Designing a minibinder against FabZ

The target is the bacterial 3-hydroxyacyl-[acyl-carrier-protein] dehydratase FabZ.

Target sequence: MDISEIMAMLPHRYPFLMIDRVLELTPGQRVVALKNVTINEPHFTGHFPGQPVMPGVLVVEAIAQACGVMAMSAHPSFKERPLFLLGLDGIRFRQPIRPGDQLRITVVKASERRGIWFFEADVTVDGKTVVEGKVMATVIVDKPGSTP

Starting binder: SDEEEDEEIKKYLKGGKQFVKEKIEVVEMMLKAIKQLLKSTTDPARREIYKENIKTLKKELKKLKKYLKAYKELLKHDPKNLLERLAKLMYNNQ

Predicted starting complex, target first:
């Protein structure tokens, strides 16, 4: 799944669209997505001067977008309604992430209860885990034409 | 049990609230960065792109602040009606 296909599925746009490519997809079960971390991303102007480090919150945002692809692929009726990242548990940042790193984001659906999806996420750089944790997400039913 | 599930969901929601707080800070940083690009760019086409990016960032900030208020309310109550309460808070029965 290339960037054009991702943009057709997700409503996120620059500078919030984080995932560049989907490498593996089993609808509603598992996704592997790719994020290339580059020096020209706007958050590196302030995070941190002279020491560019990807904000952990943006790694989690990339995880949420990968969850969205997995869920939307199983439920095409959701059309451009992104999965809302409702909660987090056990998020661990193992290593700093810097420009030049390529994030391999793996997300697996662990369970679904009360209309809420629970996911487990692992993010690797060069085969080593840099971020891991659990995500709780849902689709919010808004009035027609509203953004999520 | 339902009580154990409720406590687990509350734990996740606290993590979600913290995430929204941190995302607000990063979006503000992005907004400052793009405003600076606009000031230093003379090409009319690039200026229009940056103006559009600024509109997107401002819209996101408004949404995130609304989410933060919703989290504060959700954490006051039993999560059994979480999705219903979230939908009401996001639309705000103005």
């Amino acid at each position: 799944m290339d960037i054009s296909e991702i943009m057709a599925m997700l409503p996120h746009r620059y500078p919030f669209l984080m995932i560049d490519r989907v490498l593996e997809l089993t609808p509603g079960q598992r996704v592997v997505a790719l994020k290339n971390v580059t020096i020209n991303e706007p958050h590196f102007t302030g995070h941190f001067p002279g020491q560019p480090v990807m904000p952990g919150v943006l790694v989690v945002e990339a995880i949420a977008q990968a969850c969205g692809v997995m869920a939307m692929s199983a439920h095409p009726s959701f059309k451009e309604r992104p999965l809302f990242l409702l909660g987090l548990d056990g998020i661990r940042f193992r290593q700093p992430i810097r420009p030049g790193d390529q994030l391999r984001i793996t997300v697996v659906k662990a369970s679904e209860r009360r209309g809420i999806w629970f996911f487990e996420a692992d993010v690797t750089v060069d085969g080593k885990t840099v971020v891991e944790g659990k995500v709780m997400a849902t689709v919010i039913v808004d009035k027609p034409g509203s953004t999520p | 049990s339902d009580e154990e599930e409720d406590e687990e969901i509350k734990k996740y929601l606290k993590g979600g609230k913290q995430f929204v707080k941190e995302k607000i800070e990063v979006v503000e940083m992005m907004l400052k960065a793009i405003k600076q690009l606009l000031k230093s760019t003379t090409d009319p086409a690039r200026r229009e792109i940056y103006k559009e990016n600024i509109k997107t960032l401002k819209k996101e900030l408004k949404k995130l602040k609304k989410y933060l208020k919703a989290y504060k309310e959700l954490l006051k109550h039993d999560p059994k009606n979480l999705l219903e309460r979230l939908a009401k808070l996001m639309y705000n029965n103005q």

All structures and effects described here come from computation, and none has been measured in an experiment.

What does L13I+M29K+Y91K do? Binder L13 rests on target L86 and M136, M29 on target H43, G46 and H47, and Y91 on target D142. Predicted affinity is about the same, so the starting design remains the baseline. I13 keeps target M136, K91 stays against target D142, and K29 makes no lasting contact. The methionine's packing appears dispensable.

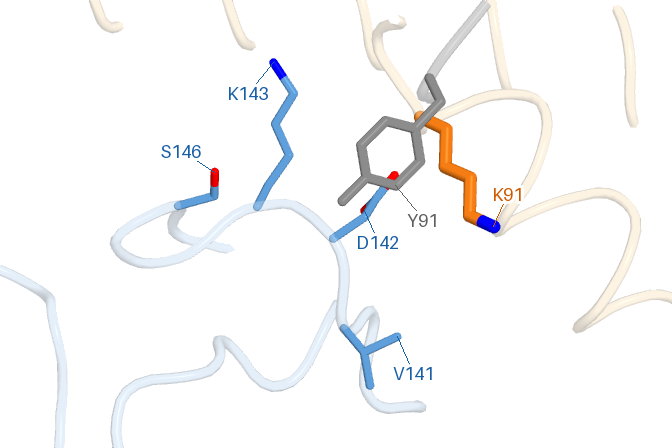
Binder Y91K, with the old side chain gray and the new one orange, near target V141, D142 and K143 in blue. These views use one predicted model apiece and draw its polar contacts as dashes; the text follows the consensus of the predictions, so the two can differ.

How does K11R+M30Y+N53D fare? Binder K11 forms a salt bridge with target D89, M30 lies against target P15, P42, H43 and L58, and N53 touches target Y14. Predicted affinity is higher, and this variant becomes the baseline. R11 preserves the bridge, while D53 lets go of target Y14. Y30 trades target L58 for F16 and hydrogen-bonds to target H43. A ring may suit this patch of prolines and aromatics, though its effect is not isolated.

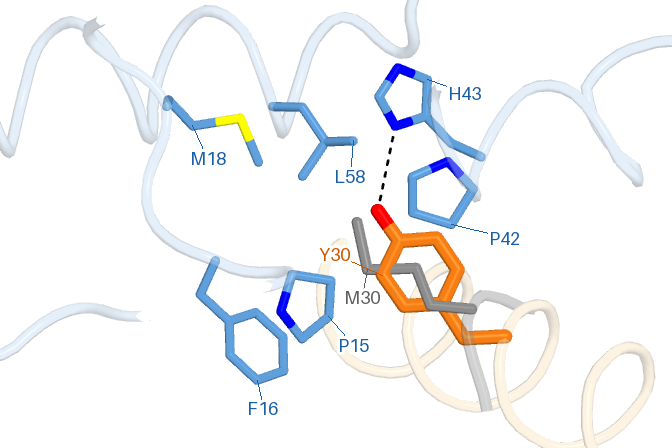
Binder M30Y among target P15, F16, P42 and H43.

What follows from L13R+Y30K+L83Y? Binder L13 meets target L86 and M136, Y30 occupies the patch around target H43, and L83 touches target G115, I116 and T138. Predicted affinity is much lower. R13 only grazes its neighbors, and K30 loses target P15, F16 and the hydrogen bond, although Y83 reaches target I140, S146 and T147. Placing charges on largely nonpolar surfaces is a plausible cause.

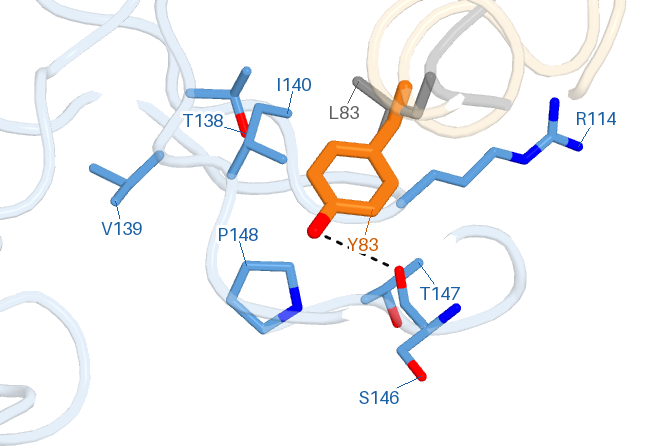
Binder L83Y with target T138, I140, S146 and T147.

What about E8Y+L13A+K23I+L86F? Binder E8 and K23 form salt bridges with target R113 and E61, respectively, L13 contacts target L86 and M136, and binder L86 leans on target F84. The variant has lower predicted affinity. Y8 now touches target F118, I23 target V57, and F86 target L86 and M136, while A13 hardly reaches the surface. The new packing probably fails to repay the lost bridges and the shortened side chain at binder position 13.

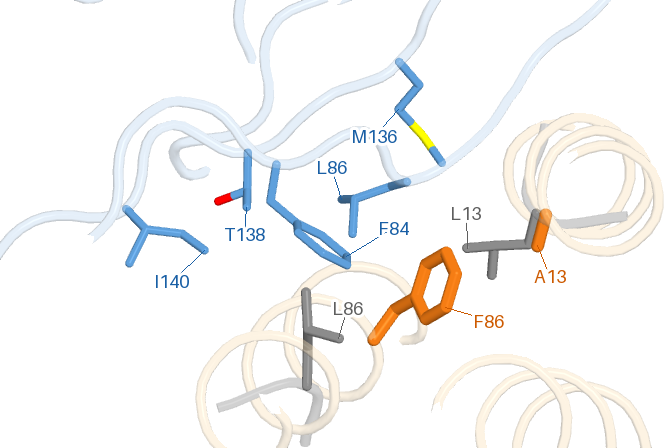
Binder L86F and L13A near target F84, L86 and M136.

How does Y12N+L13M+F19L compare? Binder Y12 spreads over target G87 to D89, F118 and K134 to M136, with a backbone hydrogen bond to target L88. L13 touches target L86 and M136, and F19 sits among target V57, V60, E61, L85 and L88. Here predicted affinity is far lower. N12 retains the backbone bond but covers less surface, M13 merely brushes target L86, and L19 loses target E61 and L85. The rings likely supply packing that smaller side chains cannot.

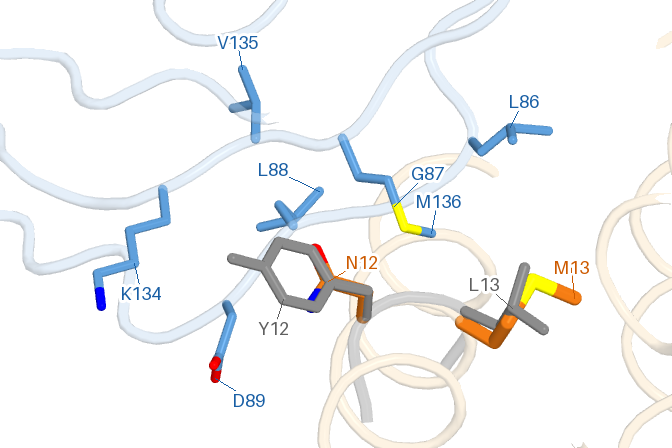
Binder Y12N and L13M beside target L86 to D89 and K134 to M136.

What happens with F19Y+V26I+L83N+Y91R? Binder F19 lies beside target E61, V26 on target P55 and L58, and L83 on target G115, I116 and T138. Y91 hydrogen-bonds to the target backbone from V141 to K143. Predicted affinity is essentially unchanged, and the baseline stays. Y19 hydrogen-bonds to target E61 and I26 adds target V57, whereas N83 keeps only target T138 and R91 makes faint contact. Gains and losses may cancel, or each may matter little.

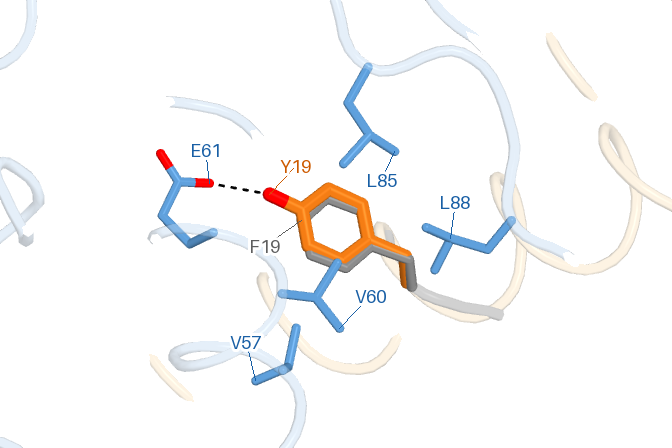
Binder F19Y among target V57, V60, E61, L85 and L88.

What comes of L57W+L83A+Y91F? Binder L57 touches target F16, L83 meets target G115, I116 and T138, and Y91 bonds to the backbone around target D142. Predicted affinity comes out lower. W57 adds target P15, A83 retains only target T138, and F91 rests on target I140 and D142 without hydrogen bonds. The previous variant tolerates similar losses, so these contacts do not readily explain the decline.

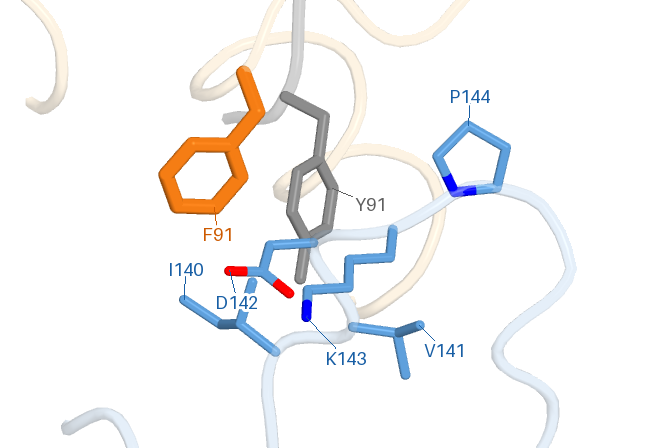
Binder Y91F alongside target I140 to P144.

Does F19Y+L83I+L86Q+Y91N make a difference? Binder F19 adjoins target E61, L83 touches target G115, I116 and T138, binder L86 meets target F84, and Y91 lies along target V141 to P144. Predicted affinity holds roughly level, leaving the baseline in place. Y19 again bonds to target E61, I83 keeps target G115 and I116, and Q86 hydrogen-bonds to target T138. N91 disengages, further suggesting that the contacts of binder Y91 are optional.

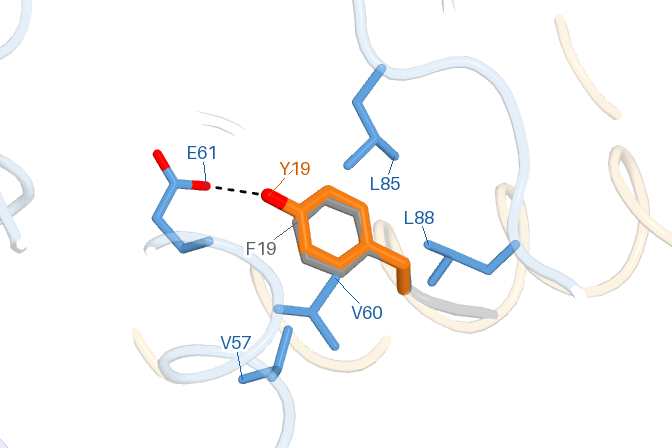
Binder F19Y with target V57, E61 and L88.

What is the effect of V20Y+I34F+K59R+M90N? Binder V20, I34 and K59 have no lasting target contact, while M90 touches target F84. This variant has higher predicted affinity, and all its substitutions enter the baseline. Y20 lies against target F84 and hydrogen-bonds to the backbone of target L85, F34 reaches target Y14 and P42, and N90 hydrogen-bonds to target T138. R59 stays uninvolved. Recruiting idle positions probably helps by enlarging the interface, but no single substitution can be credited.

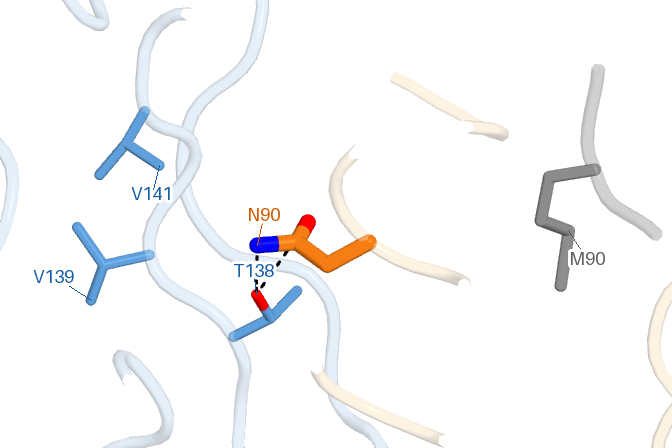
Binder M90N near target T138, V139 and V141, with the old binder overlaid on the new pose.

Where does Y12E+D53I+L83W+L86Y lead? Binder Y12 covers the target strands around L88 and M136, D53 grazes target Y14, L83 now meets target R113, R114 and I116, and binder L86 touches target I116. The result is much lower predicted affinity. E12 keeps the backbone bond but sheds most of the packing and puts a negative charge beside target D89. That loss and repulsion likely outweigh the contacts of I53 with target Y14, W83 with target F118, and Y86 with target L86.

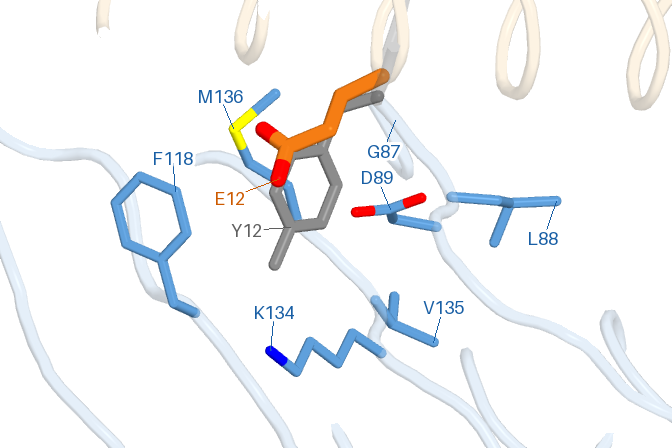
Binder Y12E with target L88, D89, F118 and M136.

How about G16S+L83I+E84L+L86F? Binder G16 skims target L86 to L88, L83 touches target R113, R114 and I116, E84 meets target R114, and binder L86 meets target I116. Predicted affinity is far lower. S16 hydrogen-bonds to the backbone of target L86 and G87, I83 keeps only target I116, and L84 loses contact. F86 settles on target F84 and L86, while binder Y20 leaves target F84. Crowding by the larger residues at binder positions 16 and 86 is one possible explanation.

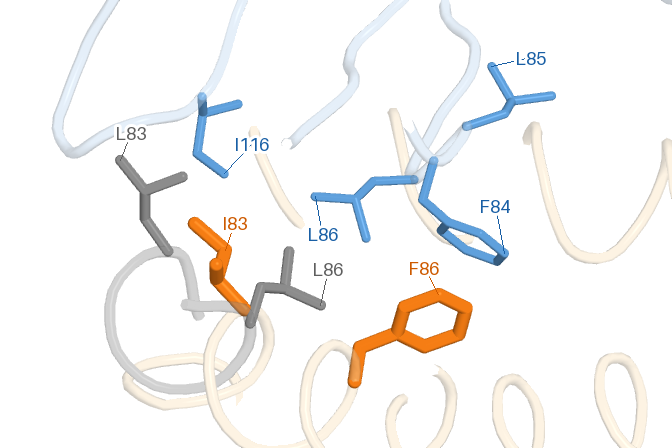
Binder L83I and L86F near target F84, L86 and I116, with the old binder overlaid on the new pose.

What does G15M+F19N+E22L+D53W bring? Binder G15 and D53 lightly brush target L88 and Y14, respectively, F19 nestles between the target's V57 helix and L85 strand, and E22 touches target V57. Predicted affinity is lower. M15 reaches target L88, D89 and I91, L22 keeps target V57, and W53 leans on target Y14, but N19 holds only target L88. A small polar residue probably leaves this mostly hydrophobic site underfilled.

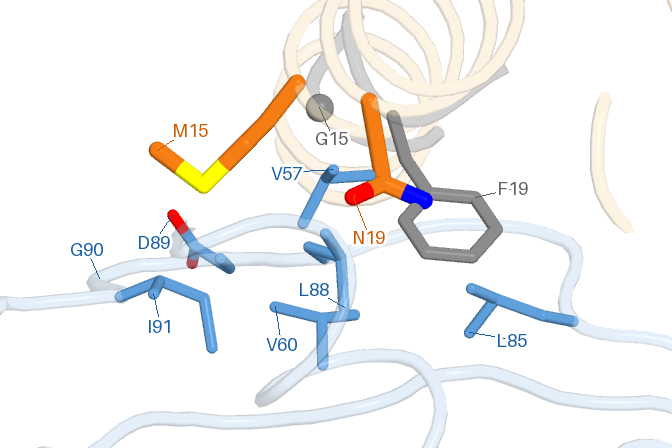
Binder F19N and G15M among target V57, V60, L88, D89 and I91.

How does the design respond to Y12F+Y30V+L83V? Binder Y12 spans the target strands, Y30 contacts target P15, F16, P42 and H43, and L83 meets target R113, R114 and I116. Predicted affinity is about equal, so the baseline is retained. F12 reproduces the tyrosine's contacts, suggesting that the ring matters more than the hydroxyl. V30 gives up target P15 and the hydrogen bond to H43, and V83 sits on target G115 and I116.

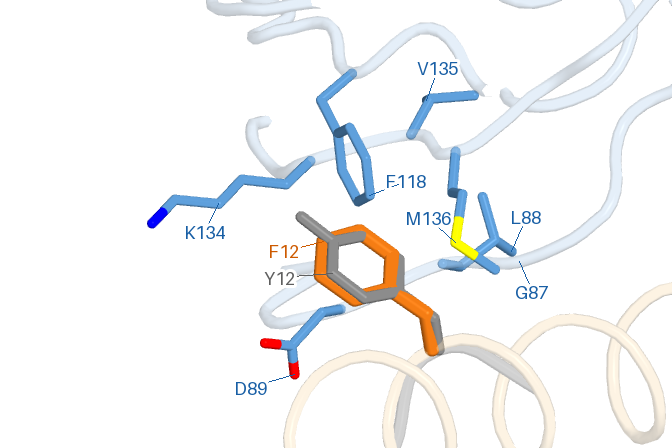
Binder Y12F against target G87 to D89, F118 and K134 to M136.

And I9D+Y30L+Y71F? Binder I9 rests on target F118 and M136, Y30 hydrogen-bonds to target H43, and Y71 to the backbone of target L86. With predicted affinity little changed, the baseline stands. D9 forms a salt bridge with target R113 as binder E5 loses its own, and F71 lies against target L86. L30 holds target F16, P42 and H43, so nonpolar packing seems sufficient there.

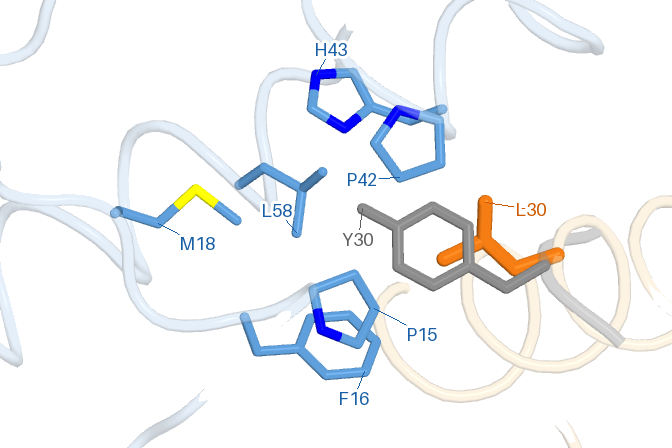
Binder Y30L among target P15, F16, P42 and H43.

What results from Y20Q+E22D+L83N+Y91K? Binder Y20 engages target F84 and L85, E22 touches target V57, L83 meets target R113, R114 and I116, and Y91 now has no stable partner. Predicted affinity ends up lower. D22 keeps target V57 and K91 remains free, but Q20 and N83 scarcely reach the target. Losing the tyrosine's packing and backbone bond, the leucine's packing, or both is the likely cost.

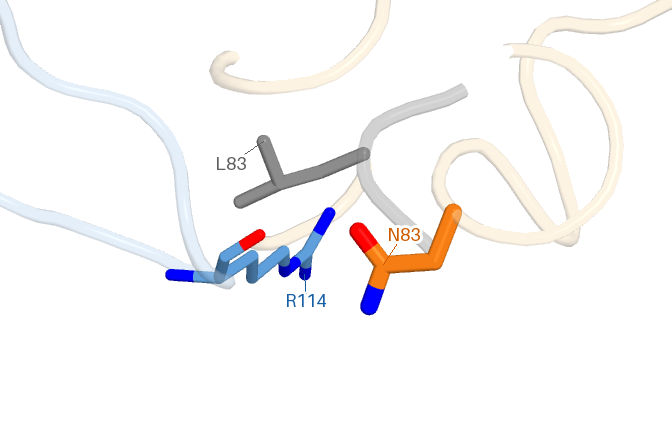
Binder L83N near target R114, with the old binder overlaid on the new pose.

How does E7A+F19Y+Y30F+L83N turn out? Binder E7 has no lasting contact, F19 adjoins target E61, Y30 bonds to target H43, and L83 lies on target R113, R114 and I116. Predicted affinity is lower than the baseline's. A7 stays free, Y19 bonds to target E61, F30 keeps its packing without the hydrogen bond, and N83 exchanges packing for a bond to the backbone of target R114. Other variants tolerate Y19 and the missing bond to target H43, which points tentatively to N83. Its acceptance in an earlier baseline may reflect different neighbors or compensating substitutions.

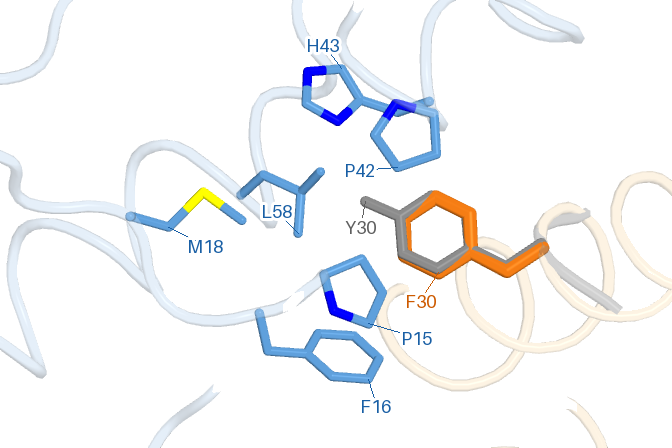
Binder Y30F with target P15, F16, P42 and H43.

The best design overall carries K11R+V20Y+M30Y+I34F+N53D+K59R+M90N: SDEEEDEEIKRYLKGGKQFYKEKIEVVEMYLKAFKQLLKSTTDPARREIYKEDIKTLKRELKKLKKYLKAYKELLKHDPKNLLERLAKLNYNNQ

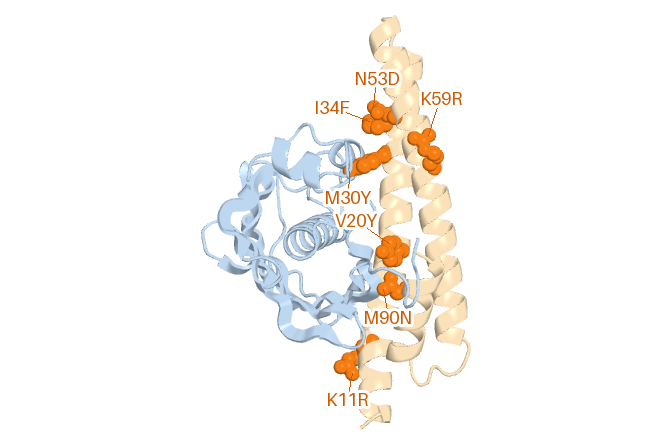
The final complex, with the target pale blue, the binder pale orange and side chains that differ from the start as orange spheres.

The predictions favor an interface carried mainly by the binder's first helix, although every lesson comes from substitutions made in groups. They favor an aromatic ring at binder position 12, across the target strands near L88 and M136, and another at 19, between target V57 and L85. Tyrosine or phenylalanine appears acceptable at either. Leucine or isoleucine suits position 13, and tyrosine, leucine or valine suits 30. Binder Y20 against target F84 and L85, F34 against target Y14 and P42, and N90 bonded to target T138 are favored as a set. Keeping binder salt bridges to target R113, D89 and E61 is prudent, as is a medium-sized nonpolar residue at binder position 83, while 29 and 91 seem permissive.

The predictions disfavor variants with small or polar replacements for the rings at binder positions 12, 19 and 20, especially an acid at 12 facing target D89. Positive charges at 13 and 30 and aromatic residues at binder position 86 also appear only in variants with lower predicted affinity.